# Side-chain swaps in a minibinder against a Streptomyces protein

The target was a homeodomain phBC6A51-type domain-containing protein from Streptomyces, and the starting design was a 94-residue minibinder. Every structure, and every gain, loss or tie described here, was computed rather than measured.

Target sequence: MNPSERNAKRVDALLPLAGGKSNKAVAEEVGVNPATIGTWKKDPAFACELARIKELVDRKPMDAHAVLAAVTESSARLNPPAGPVVVSIPAGASARRRRQLIGRAVARALEAGER

Starting binder sequence: SVADELAALVLEFIERDPRLARLRGRRAEVSADPADRSPETGTPRSDLVVWLPPPGADPADPDDLDGSYMIVLRQEARPDGSASRLTVAVHRLR

Structure prediction before any mutation:
Amino acid sequence: MNPSERNAKRVDALLPLAGGKSNKAVAEEVGVNPATIGTWKKDPAFACELARIKELVDRKPMDAHAVLAAVTESSARLNPPAGPVVVSIPAGASARRRRQLIGRAVARALEAGER
Amino acid sequence: SVADELAALVLEFIERDPRLARLRGRRAEVSADPADRSPETGTPRSDLVVWLPPPGADPADPDDLDGSYMIVLRQEARPDGSASRLTVAVHRLR
Repeated sequence: MNPSERNAKRVDALLPLAGGKSNKAVAEEVGVNPATIGTWKKDPAFACELARIKELVDRKPMDAHAVLAAVTESSARLNPPAGPVVVSIPAGASARRRRQLIGRAVARALEAGER
Repeated sequence: SVADELAALVLEFIERDPRLARLRGRRAEVSADPADRSPETGTPRSDLVVWLPPPGADPADPDDLDGSYMIVLRQEARPDGSASRLTVAVHRLR
């Protein structure tokens, strides 16, 4: 996986990291090495967004709608779509991987269409 | 076809994916381009549009279309066969 593809996945790590999953568990879920999670956490922009979401996740009672709205807003700041979302679907991709790529592309395009 | 598969996936994602929850409860209208190849390169290409009027919109009343979404998708095979390029855009009518 090239660095651009790895970096595009960082928004998918926000919620599970804020929820307290380990780097290893999140890396497996997102499809990257655990070292990549560590690199993302060192980026001040990512760290700022993660901290904001974690504060919301840690509230008692937690407001799930507020958390999801915050993740959406943070995702748009970290990966601002510049118009149409363009993704590459490798010819050898599994059916599951193809579905994940298409679903992420549609979700990102919706965020771009909102702002 | 690829267009039918993309349409089915988009409709499934609207139903199941929390990030797309605002699109639920809308009567989806799917329109696929019957052409299945790029006129420029001859590579396989599928184009489709998914229209999503607001919930409960009267199709006969154009003022009810505020808040509609249009999802435009194109999947095009690369000439070397290594991958397909998927382009997705979402437009909201205000």

The binder's first helix and the following loop lay along the target's last helix. Binder L6, F13, L20 and L23 covered a largely nonpolar stretch from target I102 to L110. Salt bridges flanked it: binder E5 and E12 paired with target R98 and R99, and binder R22 and R92 with target E114. The binder's fourth strand also formed backbone hydrogen bonds with the target segment from V85 to A91.

Candidate 1. Introducing E5->R + L23->M lowered predicted affinity sharply. Binder E5 had paired with target R98, and binder L23 had rested against target L110. An arginine facing R98 could turn attraction into repulsion, but the variant could not be placed reliably, so that remained a guess. Neither swap was kept.

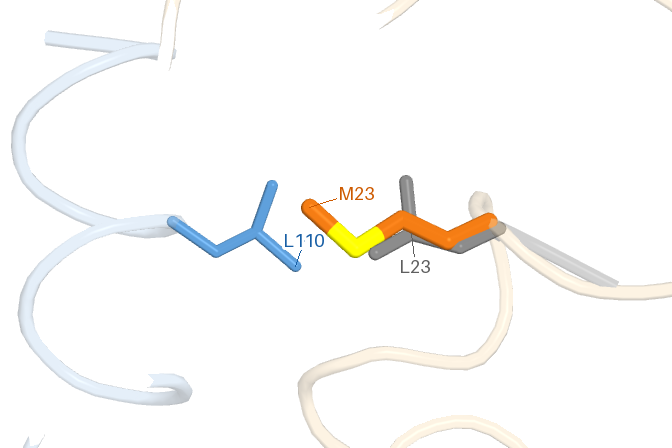
L23->M near target L110, overlaid on the earlier pose, with the old side chain gray, the new one orange and target residues blue. These views use one predicted model apiece and draw its polar contacts as dashes; some don't hold up in repeat predictions, and the text doesn't count them.

Candidate 2. With E5->K + V90->T, the predicted interface was likely worse than that of the best design so far. The lysine lost the salt bridge to target R98 and found no lasting partner. Threonine kept valine's contacts with target A109 and L110, but brought a hydroxyl to a nonpolar patch. Either change could have contributed.

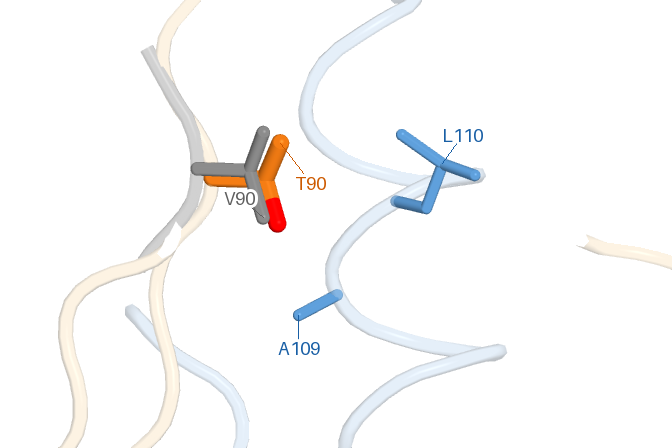
V90->T beside target A109 and L110.

Candidate 3. Next came L6->G + G81->A, predicted to reduce binding. Binder L6 had leaned on target I102, which glycine only grazed. Binder V2, E5 and L9 picked up contacts with I102, apparently without making up for the leucine, and glycine can also loosen a helix. Position 81 just brushed target A91 before and after.

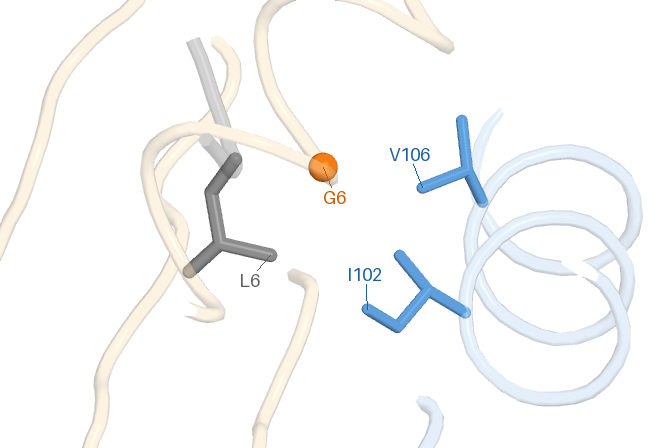
L6->G with target I102 and V106.

Candidate 4. Introducing P62->L + D64->S raised predicted affinity. Neither original loop residue had held a consistent contact, and S64 made none either. Binder L62, however, settled against target L15, V57 and M62, while binder D63 gained a salt bridge to target K21. Covering that greasy cluster was the likeliest benefit, though the swaps arrived together. Both were carried forward in the new best design.

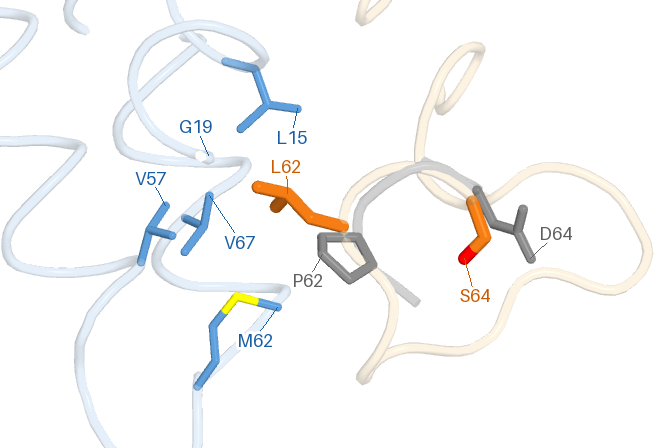
P62->L + D64->S near target L15, V57 and M62.

Candidate 5. For L62->E + A83->L, the modelled interface was far worse than that of the best design so far. Glutamate gave up the contacts with target L15, V57 and M62, as might be expected of a charge facing nonpolar groups. Binder L83 reached target I89, but the pose shifted, and binder E29 and W51 lost touch with target H65.

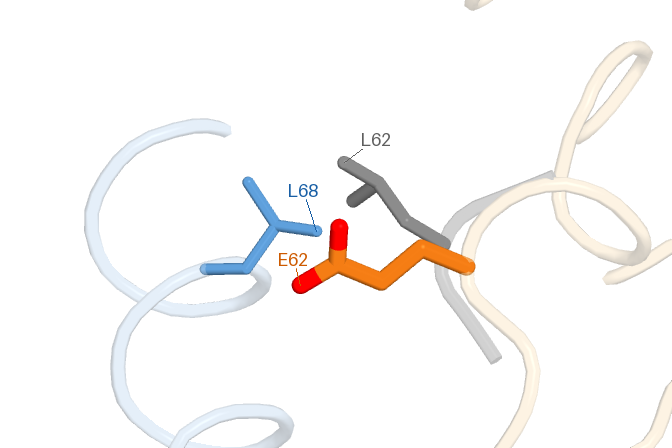
L62->E with target L68, the old binder overlaid on the new pose.

Candidate 6. The prediction for L62->Q + S68->M was weaker binding. Glutamine also failed to hold the target's L15, V57 and M62 cluster, suggesting that the site needed a nonpolar side chain and not merely an uncharged one. Binder M68 lost serine's faint contact with target L68, and the salt bridge to target K21 disappeared.

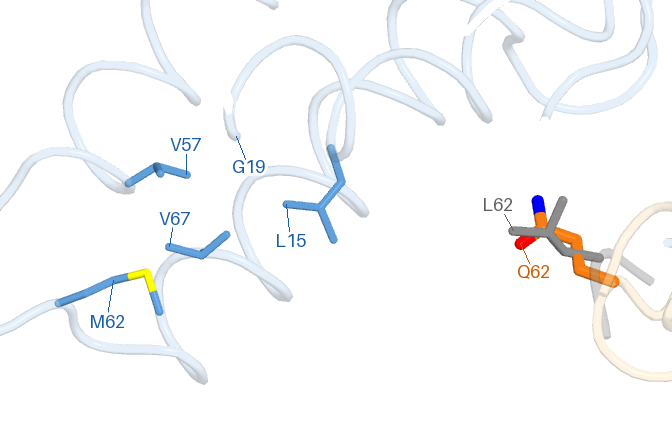
L62->Q near target L15, V57 and M62.

Candidate 7. Introducing R16->K + L65->V lowered the computed affinity. Binder position 16 had no regular partner with either residue. Valine traded leucine's light touch on target A64 for contact with target L68, which hardly explained the decline. Farther away, binder R92 lost its salt bridge to target E114.

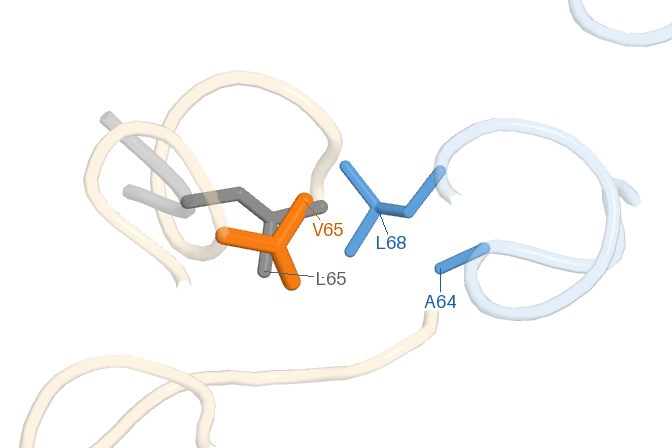
L65->V beside target A64 and L68.

Candidate 8. The predicted interface for L86->G + V90->I was much worse than that of the best design so far. Binder L86 had joined backbones with target V87 while its side chain met target I89 and I102, and binder V90 had sat against target A109 and L110. No dependable pose emerged. Glycine plausibly both emptied a hydrophobic space and made the pairing strand floppier.

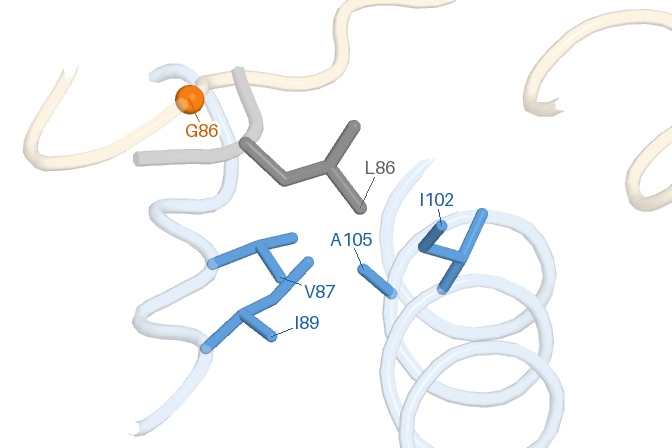
L86->G among target V87, I89, I102 and A105.

Candidate 9. W51->F + A83->V came out with a prediction of reduced binding. On the binder's second strand, tryptophan had covered target A64, H65 and L68, and the smaller ring kept only H65 and L68. Binder V83 gained contact with target I89, but binder E29 lost its hydrogen bond to H65. The cost could not be assigned to one swap.

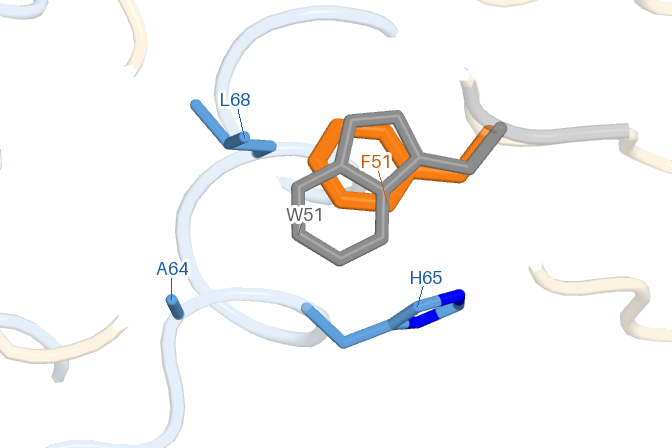
W51->F with target A64, H65 and L68.

Candidate 10. Introducing R22->E + L23->F weakened predicted binding. Binder R22 had touched target L110 and paired with target E114, and binder L23 had also met L110. Neither replacement stayed in contact, and binder Y69 and R92 lost their polar links to E114 too. Putting an acid near that glutamate may have pushed the region apart.

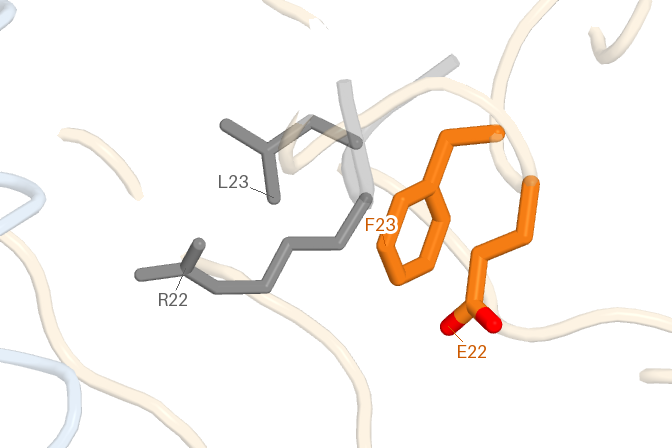
R22->E + L23->F, with no target residue near enough to be drawn.

Candidate 11. With M70->W + A89->I, the computed interface was likely poorer than that of the best design so far. Tryptophan kept methionine's contacts with target L68 and A69, added H65 and hydrogen-bonded to T72. Binder I89 reached target P81 and P84. Meanwhile, binder E29 lost target H65 and binder T87 lost target P84, so the extra bulk may have displaced its neighbours.

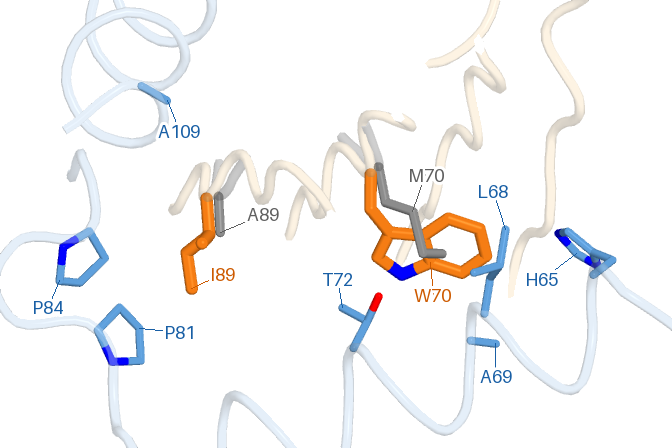
M70->W + A89->I with target H65, L68, A69, T72, P81 and P84.

Candidate 12. The predicted call on S46->V + W51->T was enhanced binding. Binder position 46 stayed off the target. T51 gave up target A64 but kept L68, gained A69 and hydrogen-bonded to H65. Target H65 also engaged binder P53 and the backbone of binder R27, while losing its hydrogen bond to binder E29. A small hydroxyl-bearing residue seemed to suit the histidine better than either aromatic ring, though V46 may have helped by stabilizing its strand. Both swaps joined the best design so far.

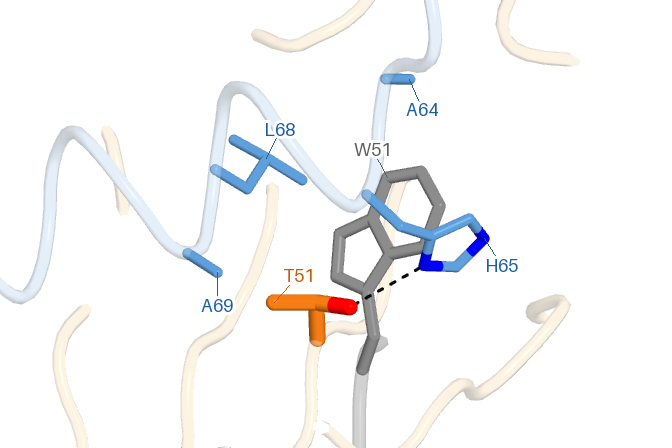
W51->T with target A64, H65, L68 and A69.

Candidate 13. Introducing F13->A + V88->L left predicted affinity about the same. Alanine only skimmed target R99, I102 and G103, which the phenylalanine had covered. Binder L88 kept the backbone bond to target V85 and contacts with A105 and V106, but lost A109. New contacts from binder L9 and E12 to target R98 and R99 may have compensated. The swaps were not kept.

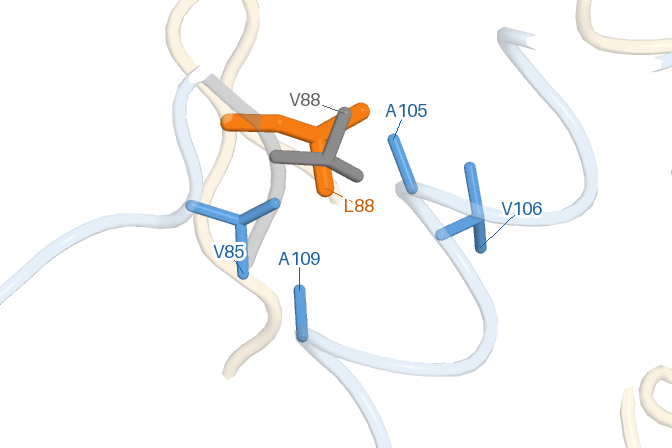
V88->L with target V85, A105, V106 and A109.

Candidate 14. The modelled interface for Q75->Y + V90->N was likely worse than that of the best design so far. Tyrosine exchanged glutamine's hydrogen bond to target R98 for contact with target I89. Asparagine stayed against target A109 and L110, but, like threonine earlier, offered a polar group to a surface whose side chains could not hydrogen-bond with it.

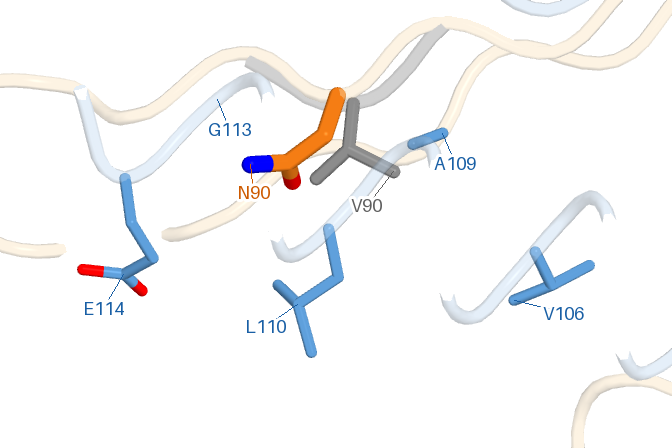
N90 from the V90->N swap, near target V106, A109 and L110.

Candidate 15. For E12->D + D63->P, the prediction was a large loss of binding. Two salt bridges vanished, from binder E12 to target R99 and from binder D63 to target K21. Aspartate kept the charge but was perhaps too short to reach. Proline removed the charge and may also have constrained the loop carrying binder L62.

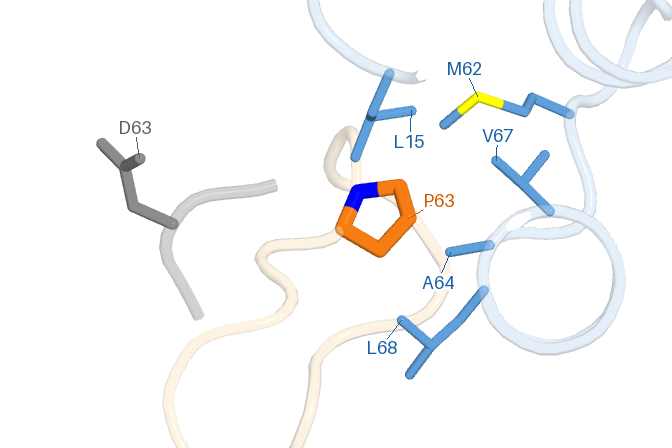
D63->P near target L15, M62, A64, V67 and L68.

Candidate 16. Introducing L9->W + A83->M kept predicted affinity roughly level. Binder L9 had touched target R99, and tryptophan spread across A95, R98, R99 and I102. Binder M83 met target S88. However, binder Q75 lost its hydrogen bond to R98, possibly offsetting the added coverage. The best design so far stood.

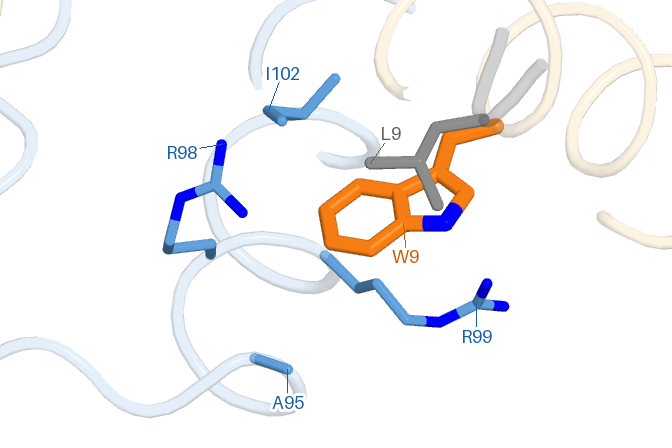
L9->W against target A95, R98, R99 and I102.

Candidate 17. With L20->I + P53->E, the predicted interface fell far below that of the best design so far. Binder L20 had spanned target V106, A107 and L110, whereas isoleucine, which branches closer to the backbone, held only L110. Binder F13 slid from target R99 and I102 toward V106 and A107. Glutamate also lost most of proline's contact with target H65 and L68, so both patches were disturbed at once.

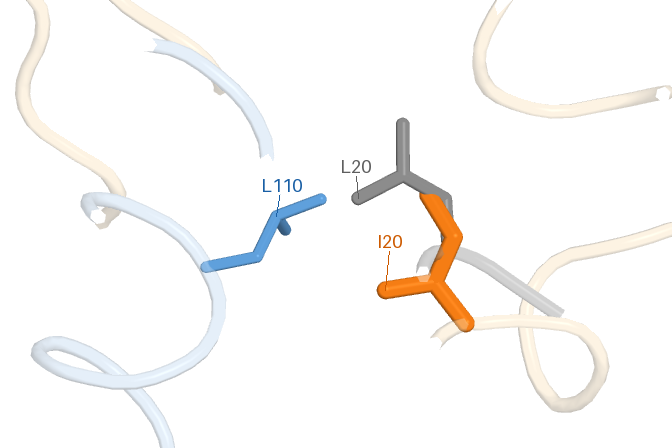
L20->I beside target L110.

Candidate 18. R27->L + V90->I was predicted to do little to binding and was not kept. Binder position 27 bonded to target H65 through its backbone, which leucine could do as well as arginine. Binder I90 preserved the contacts with target A109 and L110. That tolerance pointed to L86->G as the likelier cause of the drop in candidate 8.

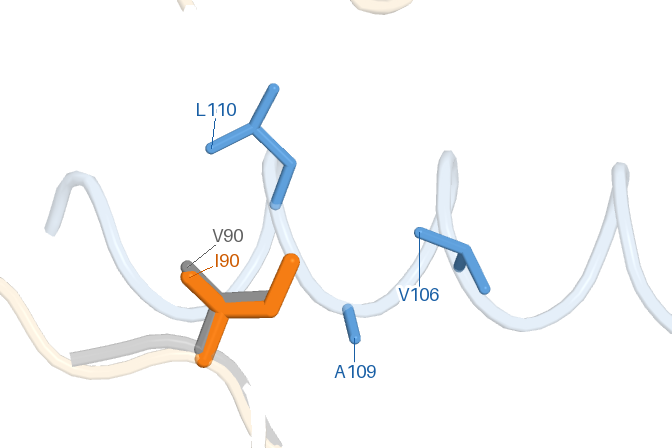
V90->I with target V106, A109 and L110.

The best design overall was candidate 12, carrying S46->V + W51->T + P62->L + D64->S. It was predicted to bind far better than the starting design, and its interface was modelled with confidence.

Final binder sequence: SVADELAALVLEFIERDPRLARLRGRRAEVSADPADRSPETGTPRVDLVVTLPPPGADPADLDSLDGSYMIVLRQEARPDGSASRLTVAVHRLR

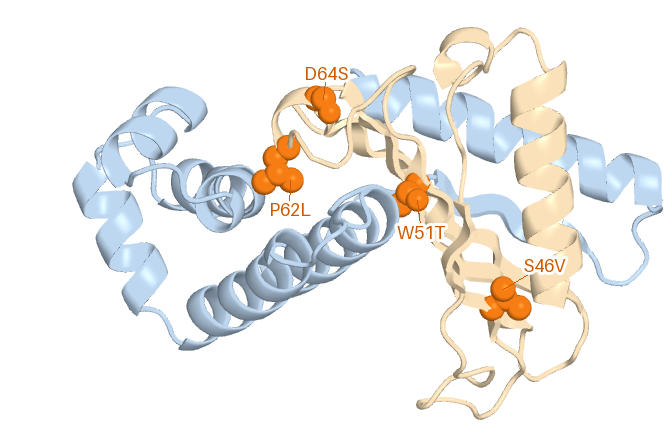
The final complex, with the target pale blue, the binder pale orange and side chains that differ from the start as orange spheres.

Along the target's last helix, the predictions favored nonpolar binder residues: leucines at 6, 20, 23 and 86, and valine or isoleucine at 90, covering target I102 through L110. They also favored an intact fourth strand paired with target V85 to A91, and complementary polar partners at the edges: binder E5 and Q75 for target R98, binder E12 for target R99, and binder R22 for target E114.

On the rest of the target, they favored binder L62 against target L15, V57 and M62, binder D63 opposite target K21, and the compact T51 and P53 around target H65 and L68. Binder positions 9, 13, 27 and 88 looked more forgiving.

Since swaps always came in pairs, the warnings are inferences. The predictions argued against reversing the edge charges, shortening E12, putting glycine at 6 or 86, isoleucine at 20 or proline at 63, and placing polar residues at 62 or 90. Larger side chains at 9, 70, 83 and 89 added contacts, but none of those candidates improved predicted binding.